Fitting a nanobody to a DUF1636 protein

A tyrosine sits on one strand of our target, a DUF1636 domain-containing protein from Roseobacteraceae, with greasy side chains and charged ones as its neighbours. The binder facing it is a 123-residue nanobody. Every structure and outcome here comes from computation, and none from experiment.

The target sequence: MTAILHLCATCRPGVETGPLRDALPEGVELRLHECLNACGKPVALSVQGRGTGYLFAGVDPVEDAADIAATARTYMAAPGGAIEDARPCGRLRFCLIGRLPAI

The starting nanobody: QVQLVETGGGLVQAGGSLRLSCVASGGDFPILEMGWFRQAPGKERDFVAGIRWSIGSTYYQDSVKGRFTISRDNAKNTVYLQMNSLKPEDTAVYYCKAEILKDYTLHRLEDVWGRGTLVTVSS

In silico complex, binder last:
Amino acid sequence: MTAILHLCATCRPGVETGPLRDALPEGVELRLHECLNACGKPVALSVQGRGTGYLFAGVDPVEDAADIAATARTYMAAPGGAIEDARPCGRLRFCLIGRLPAI
Amino acid sequence: QVQLVETGGGLVQAGGSLRLSCVASGGDFPILEMGWFRQAPGKERDFVAGIRWSIGSTYYQDSVKGRFTISRDNAKNTVYLQMNSLKPEDTAVYYCKAEILKDYTLHRLEDVWGRGTLVTVSS
Repeated sequence: MTAILHLCATCRPGVETGPLRDALPEGVELRLHECLNACGKPVALSVQGRGTGYLFAGVDPVEDAADIAATARTYMAAPGGAIEDARPCGRLRFCLIGRLPAI
Repeated sequence: QVQLVETGGGLVQAGGSLRLSCVASGGDFPILEMGWFRQAPGKERDFVAGIRWSIGSTYYQDSVKGRFTISRDNAKNTVYLQMNSLKPEDTAVYYCKAEILKDYTLHRLEDVWGRGTLVTVSS
């Protein structure tokens, strides 16, 4: 079972991803993407690949790396990716801007 | 238990301005969106303006576009409605609304409403 984390590469050019990549659990792939919804609260990050998906904004890939990794772990452990207890996600719990429903 | 408290309503002459404030308190729940609705006598509650909390995107009912401005102060958990060029048809009780995540989940949305503040625009 795998998941993909998409991080907006254009909202904050030159963002360092090394610490985040090192902290991610097995089965989670980090991809950099051009942000289509650059609304003034960088950085945008999505997690998807298991039934449900989530879009976050205002996430700092450096300062929030531990919370992002914890969110990825919580996502991987959740049935269908549905996070019914987001306390482990730390600051990302307050950064949610949208969900993608399960297909 | 998030509570919303509106302030800034009152009586104003047509063409005048008012600024409404709404403070969210009483919990550490994520806010997804805040906005303003209004209810004129004998009418249903109508959307006025909304703001996506984290990203700041704004939305307006056509009848207020260009006259009303919604804004936020994330540090104070406060949303504002600047109402300019007021008309008698803007007379209504204005309600603040917040959409929050409940119960620590990323899935349980709840709407929270304030008690409202009366705006009267005299001709």

Residues are numbered sequentially along each chain, not by an antibody scheme. Replacements are always in the binder, and each design is compared with the working design, the best so far. At the outset, the binder's CDR3 loop runs along the target's Ile83 to Ala86 and reaches that tyrosine, Tyr54. CDR1 lies by the target's Arg93 and Phe94, and CDR2 by its Ile97.

Does Y104P improve predicted binding? Tyr104, in CDR3, rests against the target's Arg87 and Arg93 and shares a backbone hydrogen bond with Ala86.

Result: No, it makes predicted binding far worse, and the binder cannot be placed reliably. Proline lacks both the aromatic ring and a backbone NH, so it probably disrupts this pairing of loops.

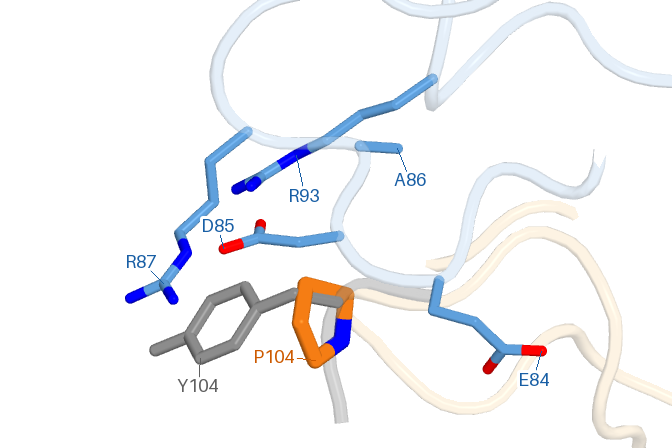
Y104P by the target's Ala86, Arg87 and Arg93, with the old side chain gray, the new one orange and target residues blue. These views use one predicted model apiece and draw its polar contacts as dashes; a bond that most other predictions lack is treated as absent in the text.

True or false: S54G+H107A would boost predicted affinity. The binder's Ser54, in CDR2, only grazes the target. His107, in CDR3, hydrogen bonds to the target's Tyr54 and Arg99 and touches Ala82.

Result: False; predicted affinity falls steeply, with no dependable pose. Alanine cannot make histidine's side-chain bonds, the likelier cause, though the replacements are not separated.

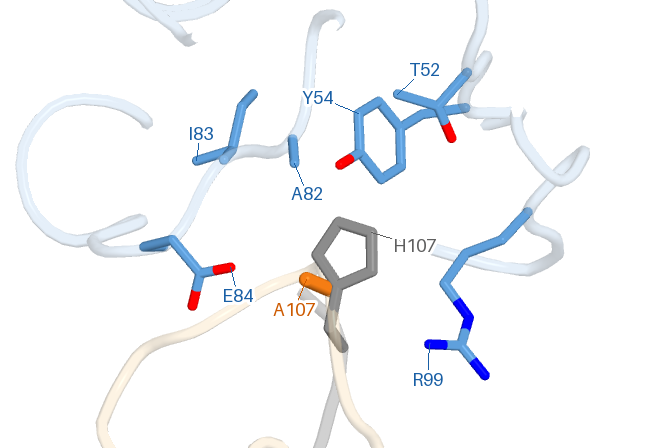
H107A near the target's Tyr54, Ala82 and Arg99.

Does S54G+R108N weaken or strengthen the modelled grip? The binder's Ser54 brushes the target around Cys95, and Arg108, in CDR3, just reaches the target's Glu84.

Result: It weakens it, and the pose is uncertain. Such faint contacts do not explain the loss, though glycine may loosen CDR2.

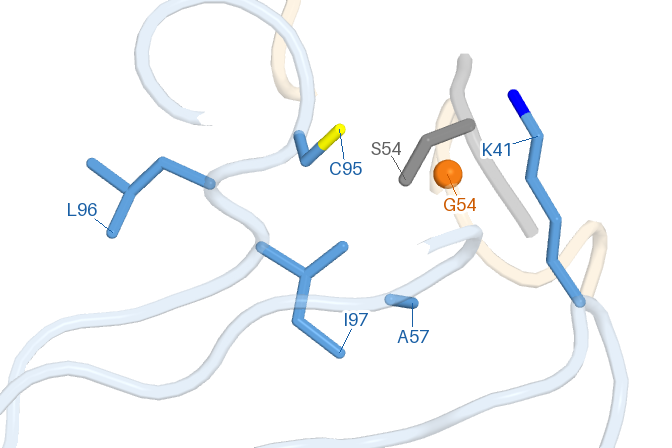
S54G near the target's Lys41, Ala57 and Cys95.

How is predicted binding affected by H107A+R108N? This gives up His107's side-chain bonds to the target's Tyr54 and Arg99, along with Arg108's light touch on Glu84.

Result: Very negatively, with no trustworthy placement. Both pairs containing H107A fare worse than the pair without it, which suggests that position 107 matters most of the three.

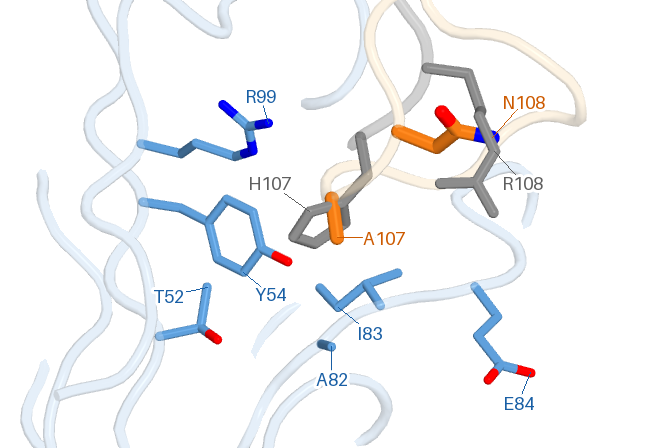
H107A and R108N with the target's Tyr54, Glu84 and Arg99.

Is the modelled complex favoured or disfavoured by L106D? Leu106, in CDR3, nestles among the target's Tyr54, Ile83, Ala86 and Leu96, and its backbone bonds to that of Ile83.

Result: Strongly disfavoured, and no clear pose emerges. Aspartate would have to shed its water to enter a largely nonpolar pocket, which is probably too costly.

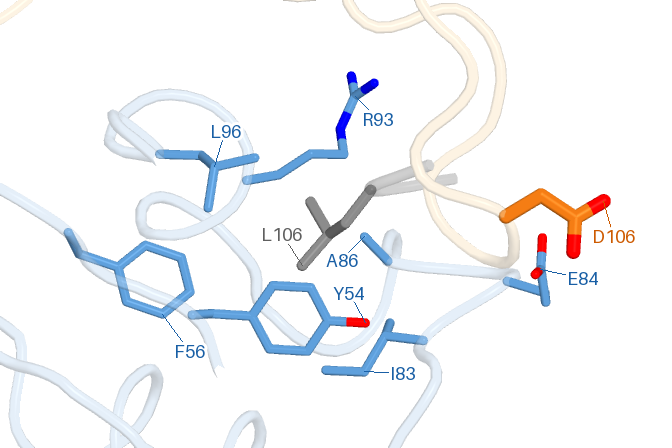
L106D laid onto the earlier pose, among the target's Tyr54, Ile83 and Leu96.

Does Y104F+T105S+H107D improve predicted binding? Tyr104 lies against the target's Arg87 and Arg93, Thr105 hydrogen bonds to Glu84 and the Ile83 backbone, and His107 bonds to Tyr54 and Arg99.

Result: No, predicted binding is worse and the placement unreliable. Aspartate brings a negative charge near the target's Glu84, but any of the three could be responsible.

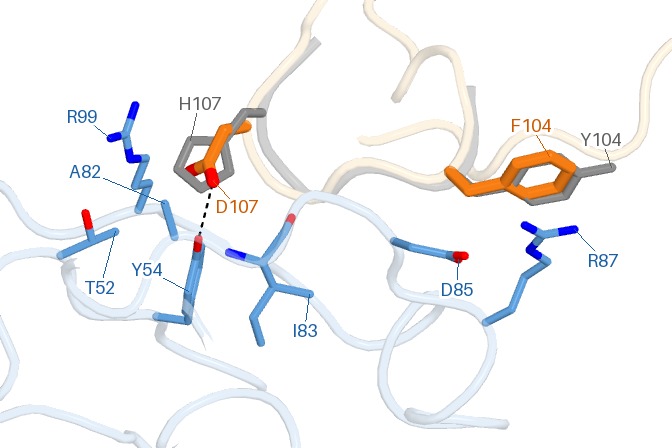
H107D and Y104F by the target's Tyr54, Arg87 and Arg99.

True or false: T105S+H107G would raise predicted affinity. Thr105 holds the target's Ile83 and Glu84, while His107 holds its Tyr54 and Arg99.

Result: False; predicted affinity goes down, and the pose is doubtful. Serine keeps a hydroxyl whereas glycine has no side chain, so suspicion falls mainly on position 107.

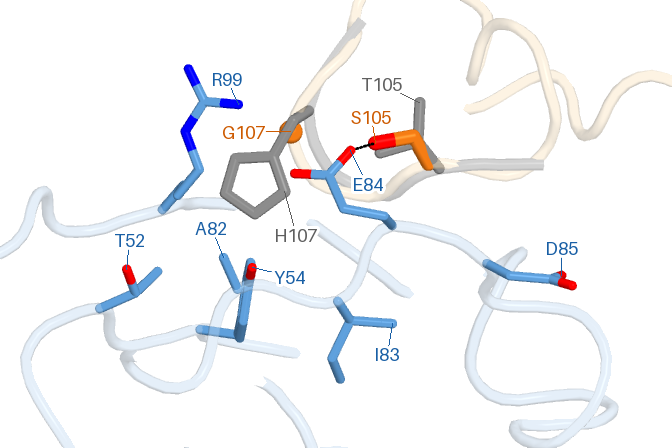
H107G and T105S near the target's Tyr54, Ile83 and Glu84.

Does H107N weaken or strengthen the modelled grip? Here the histidine that bonds to the target's Tyr54 and Arg99 is the only residue changed.

Result: It strengthens it, and H107N enters the working design. Asn107 keeps a hydrogen bond to the target's Tyr54, adds bonds to Glu84 and the Ile83 backbone, and leans on Ala82 and Arg99, though it no longer bonds to the latter. Leu106 also gains contact with the target's Phe56. A compact, neutral amide can both donate and accept hydrogen bonds, which seems to suit this mix of partners.

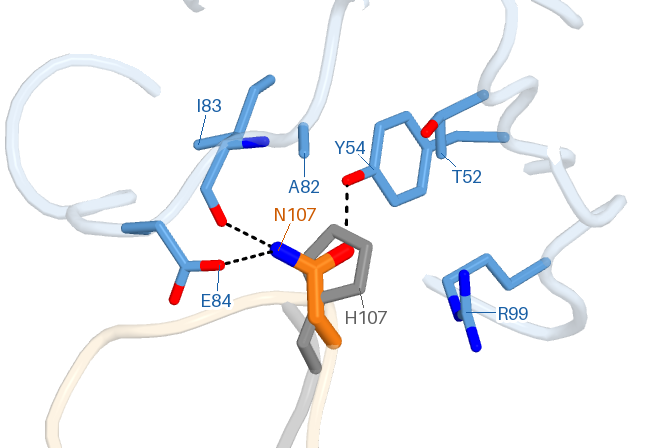
H107N among the target's Tyr54, Ile83, Glu84 and Arg99.

How is predicted binding affected by Y104S+N107V? Tyr104 now touches the target's Asp85, Arg87 and Arg93, and Asn107 bonds to Tyr54, Glu84 and Ile83.

Result: Very negatively, leaving no credible pose. Serine gives up the ring's broad surface and valine's side chain cannot hydrogen bond, so both may contribute.

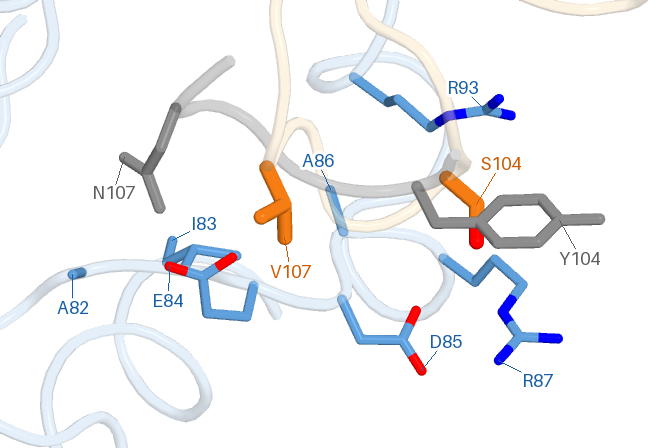
N107V and Y104S laid onto the earlier pose, by the target's Ile83, Glu84 and Arg87.

Is the modelled complex favoured or disfavoured by R52M+I55P+S57Y? All three are in CDR2. Arg52 bonds to the backbone of the target's Ile97, Ile55 leans on that same residue, and Ser57 has no lasting contact.

Result: Favoured, and all three join the working design. The pose shifts, setting Met52 against the target's Lys41, Ala57, Gly58 and Cys95, and Pro55 against Gly58. Tyr57 covers the target's Lys41, Pro42 and Gly58 and bonds to the Pro42 backbone.

In CDR1, Glu33 gains a salt bridge to the target's Lys41, and Leu32 now lies against both Phe94 and Leu96. Asp28 lets go of the target's Arg93 and Phe94, and Tyr104 leaves Arg93. Removing a positive charge and adding nonpolar surface plausibly lets CDR2 settle beside the lysine, but the credit belongs to the trio.

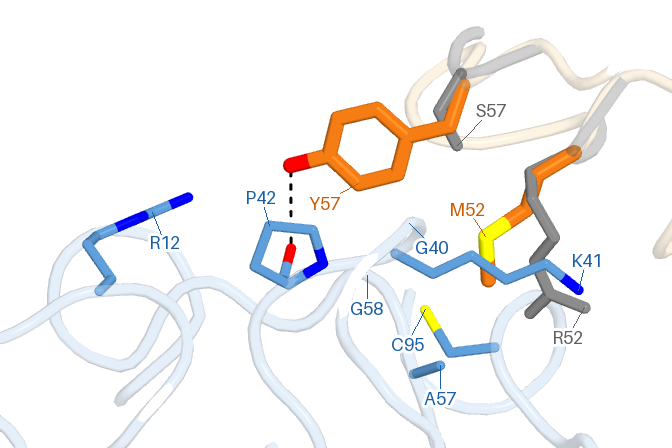
R52M and S57Y by the target's Lys41, Pro42 and Gly58, with the old binder laid onto the new pose.

Does T105S+L109E improve predicted binding? Thr105 bonds to the target's Glu84 and Ile83 backbone, and Leu109, also in CDR3, touches its Leu96.

Result: Yes, predicted binding improves, and both are carried forward. Glu109 still touches the target's Leu96 and adds a salt bridge to Arg99, while Ser105 keeps the bond to Glu84 but drops the one to Ile83. Asn107 comes to rest against the target's Tyr54, and Leu101 eases off Arg93. The new charge pair is the likeliest reason, although neither replacement is tested alone.

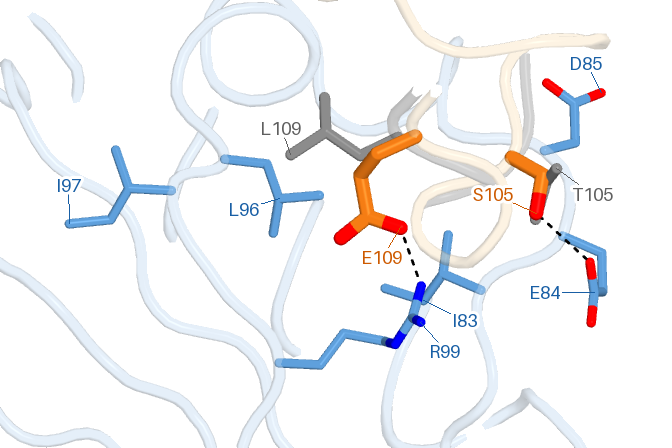
T105S and L109E with the target's Glu84, Leu96 and Arg99.

True or false: P30Q+Y59E+L101H would boost predicted affinity. Pro30, in CDR1, sits against the target's Arg93 and Phe94. Tyr59, in CDR2, rests on Lys41, and Leu101, in CDR3, skims Arg93 and Leu96.

Result: False; predicted affinity drops sharply. Gln30 keeps proline's partners, His101 meets the target's Leu96 and the binder's Trp53 reaches Phe94. However, Glu59 forms no stable contact despite the nearby lysine, and both Leu32 and Glu109 lose the target's Leu96. The polar newcomers may cover these surfaces less well.

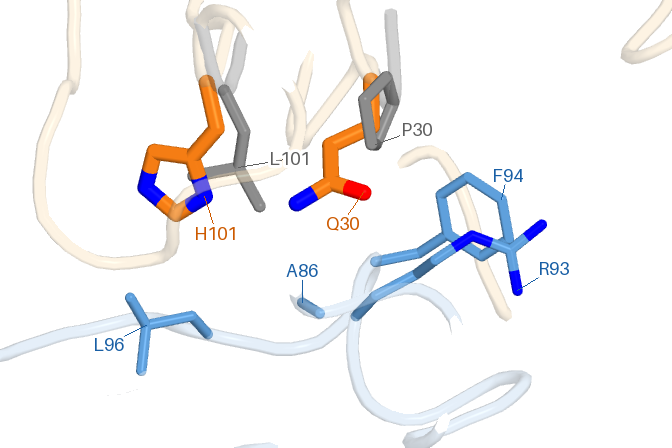
P30Q and L101H near the target's Arg93, Phe94 and Leu96.

Does L106D weaken or strengthen the modelled grip in this newer setting? Leu106 now contacts the target's Phe56 as well as Tyr54, Ile83, Ala86 and Leu96.

Result: It weakens it greatly, again without a reliable pose. The gains elsewhere apparently cannot pay for a charge in this pocket.

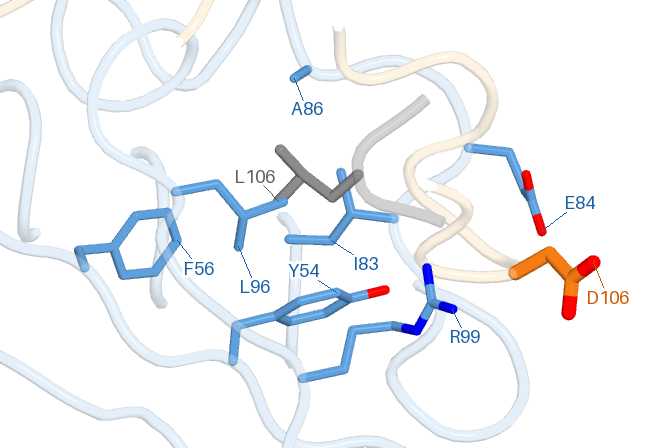
L106D laid onto the earlier pose, among the target's Tyr54, Phe56 and Leu96.

How is predicted binding affected by Y104W? Tyr104 currently lies along the target's Arg87 and keeps its backbone bond with Ala86.

Result: Very negatively, and the binder's position becomes uncertain. Being aromatic is evidently not enough. The larger double ring may not fit while the backbones stay paired.

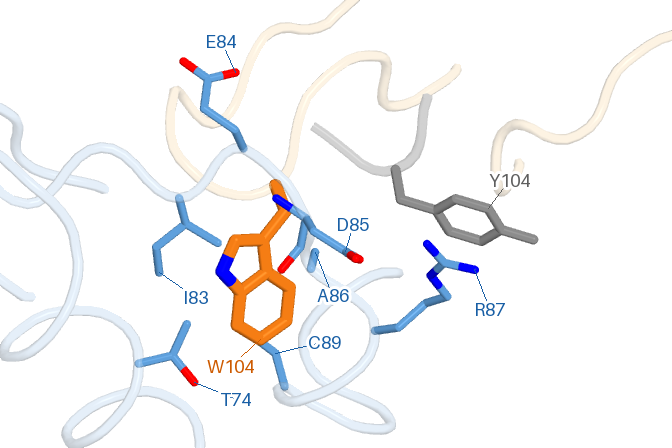
Y104W laid onto the earlier pose, by the target's Asp85, Ala86 and Arg87.

Is the modelled complex favoured or disfavoured by I31Y+Y57W? Ile31, in CDR1, grazes the target's Phe94. Tyr57 covers its Lys41 and Pro42 and bonds to the Pro42 backbone.

Result: Disfavoured. Tyr31 still only grazes the target, and Trp57 keeps the packing but loses the hydrogen bond. The binder's Trp53 gains the target's Phe94, but Met52 leaves Lys41 and the binder's Ser54 loses a backbone bond to Arg91. The extra bulk may nudge CDR2 out of place.

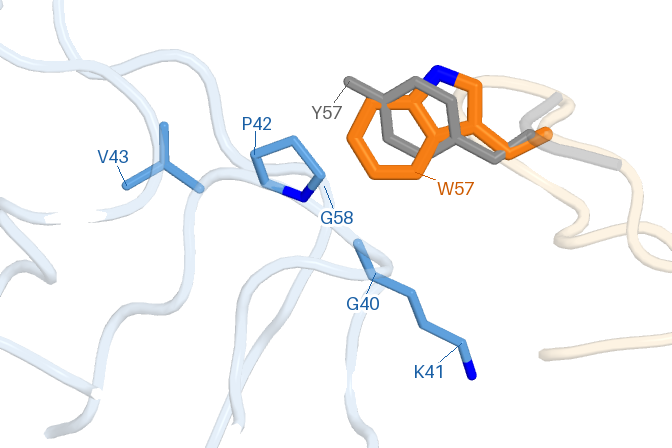
Y57W next to the target's Lys41, Pro42 and Gly58.

Does L32N+N107Y improve predicted binding? Leu32 spans the target's Phe94 and Leu96, while Asn107 hydrogen bonds to Tyr54, Glu84, Ile83 and, through its own backbone, Arg99.

Result: No, predicted binding is far worse, with no convincing pose. One replacement puts a polar group on a greasy patch and the other puts a large ring where a small amide sat. Either could be at fault.

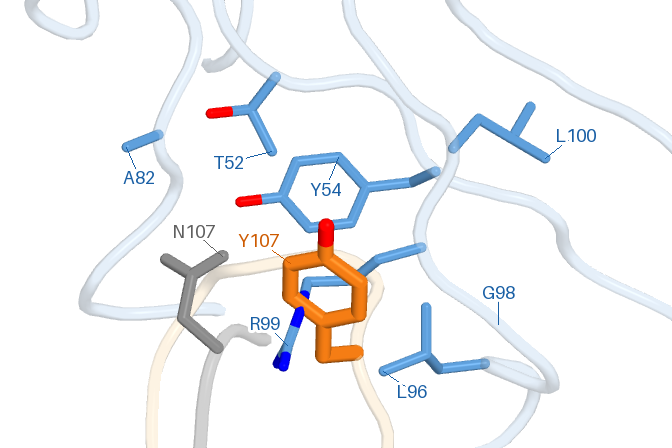
N107Y laid onto the earlier pose, near the target's Tyr54, Ala82 and Arg99.

True or false: N107E would raise predicted affinity. Asn107 sits between the target's Glu84 and Arg99, bonded to both and to Tyr54 and Ile83.

Result: False; predicted affinity falls a long way. Glu107 holds no lasting contact. Leu101 and Leu106 meet the target's Arg93, but Pro30 loses it, Leu32 loses Leu96, and the binder's Ser54 loses its backbone bond to Arg91. Glutamate is longer, cannot donate hydrogen bonds as the amide does, and is probably repelled by the target's Glu84.

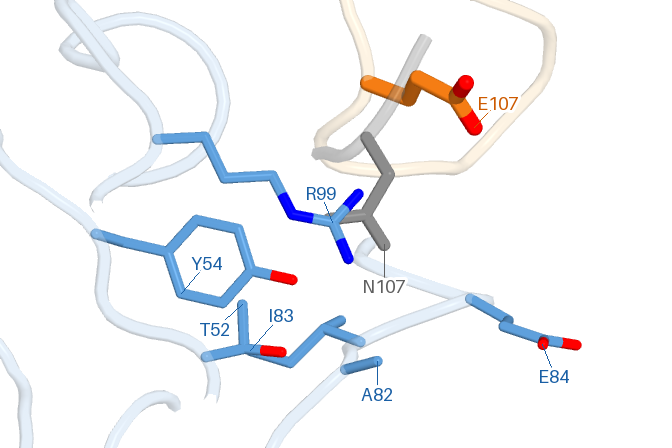
N107E near the target's Tyr54, Glu84 and Arg99.

Does P55L+Y59W+L101I weaken or strengthen the modelled grip? Pro55 touches the target's Gly58, Tyr59 rests on Lys41, and Leu101 skims Arg93 and Leu96.

Result: It weakens it greatly. Leu55 moves to the target's Pro42 and Ala57, Trp59 finds no stable partner, and Ile101 stays marginal. Asp28 gains a salt bridge to the target's Arg93, but Leu32 loses Phe94, and both Glu33 and Met52 lose Lys41. The unravelling around that lysine probably accounts for much of the drop.

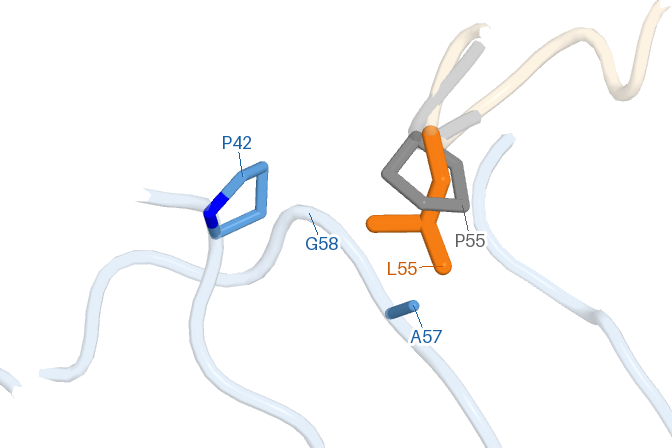
P55L by the target's Pro42, Ala57 and Gly58, with the old binder laid onto the new pose.

The best design overall carries R52M+I55P+S57Y+T105S+H107N+L109E. It is predicted to bind far better than the starting nanobody, although its modelled interface is only moderately confident.

The final sequence: QVQLVETGGGLVQAGGSLRLSCVASGGDFPILEMGWFRQAPGKERDFVAGIMWSPGYTYYQDSVKGRFTISRDNAKNTVYLQMNSLKPEDTAVYYCKAEILKDYSLNREEDVWGRGTLVTVSS

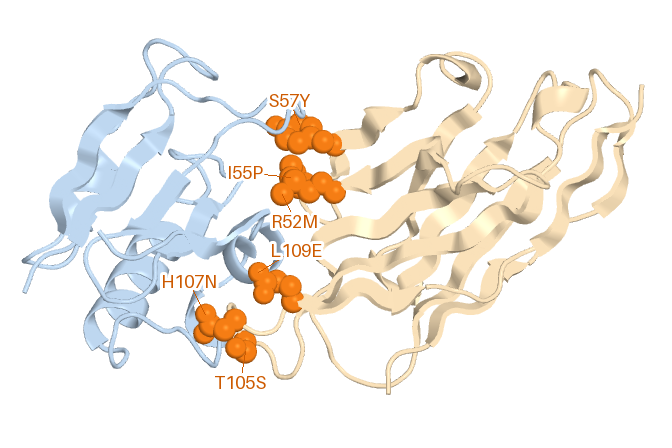
The final complex, with the target pale blue, the binder pale orange and side chains that differ from the start as orange spheres.

So what does this target want? The predictions favour a CDR3 paired backbone to backbone with the target's Ile83 and Ala86. Binder position 106 needs a nonpolar side chain such as leucine for the pocket formed by the target's Tyr54, Phe56 and Leu96. Position 107 does best with a small neutral amide that bonds to the target's Tyr54, Ile83 and Glu84, and position 104 with tyrosine beside Arg87. A hydroxyl at 105 for the target's Glu84 and an acid at 109 for its Arg99 are favoured as a pair.

Beyond CDR3, the predictions favour surrounding the target's Lys41 with the binder's Met52, Tyr57, Tyr59 and Glu33, with Pro55 beside them, and covering the target's Phe94 with Pro30 and Leu32. They argue against acids at binder positions 106 and 107, and against proline or tryptophan at 104. Designs with tryptophan at 57 or 59 also lose ground, though only in combination with other replacements.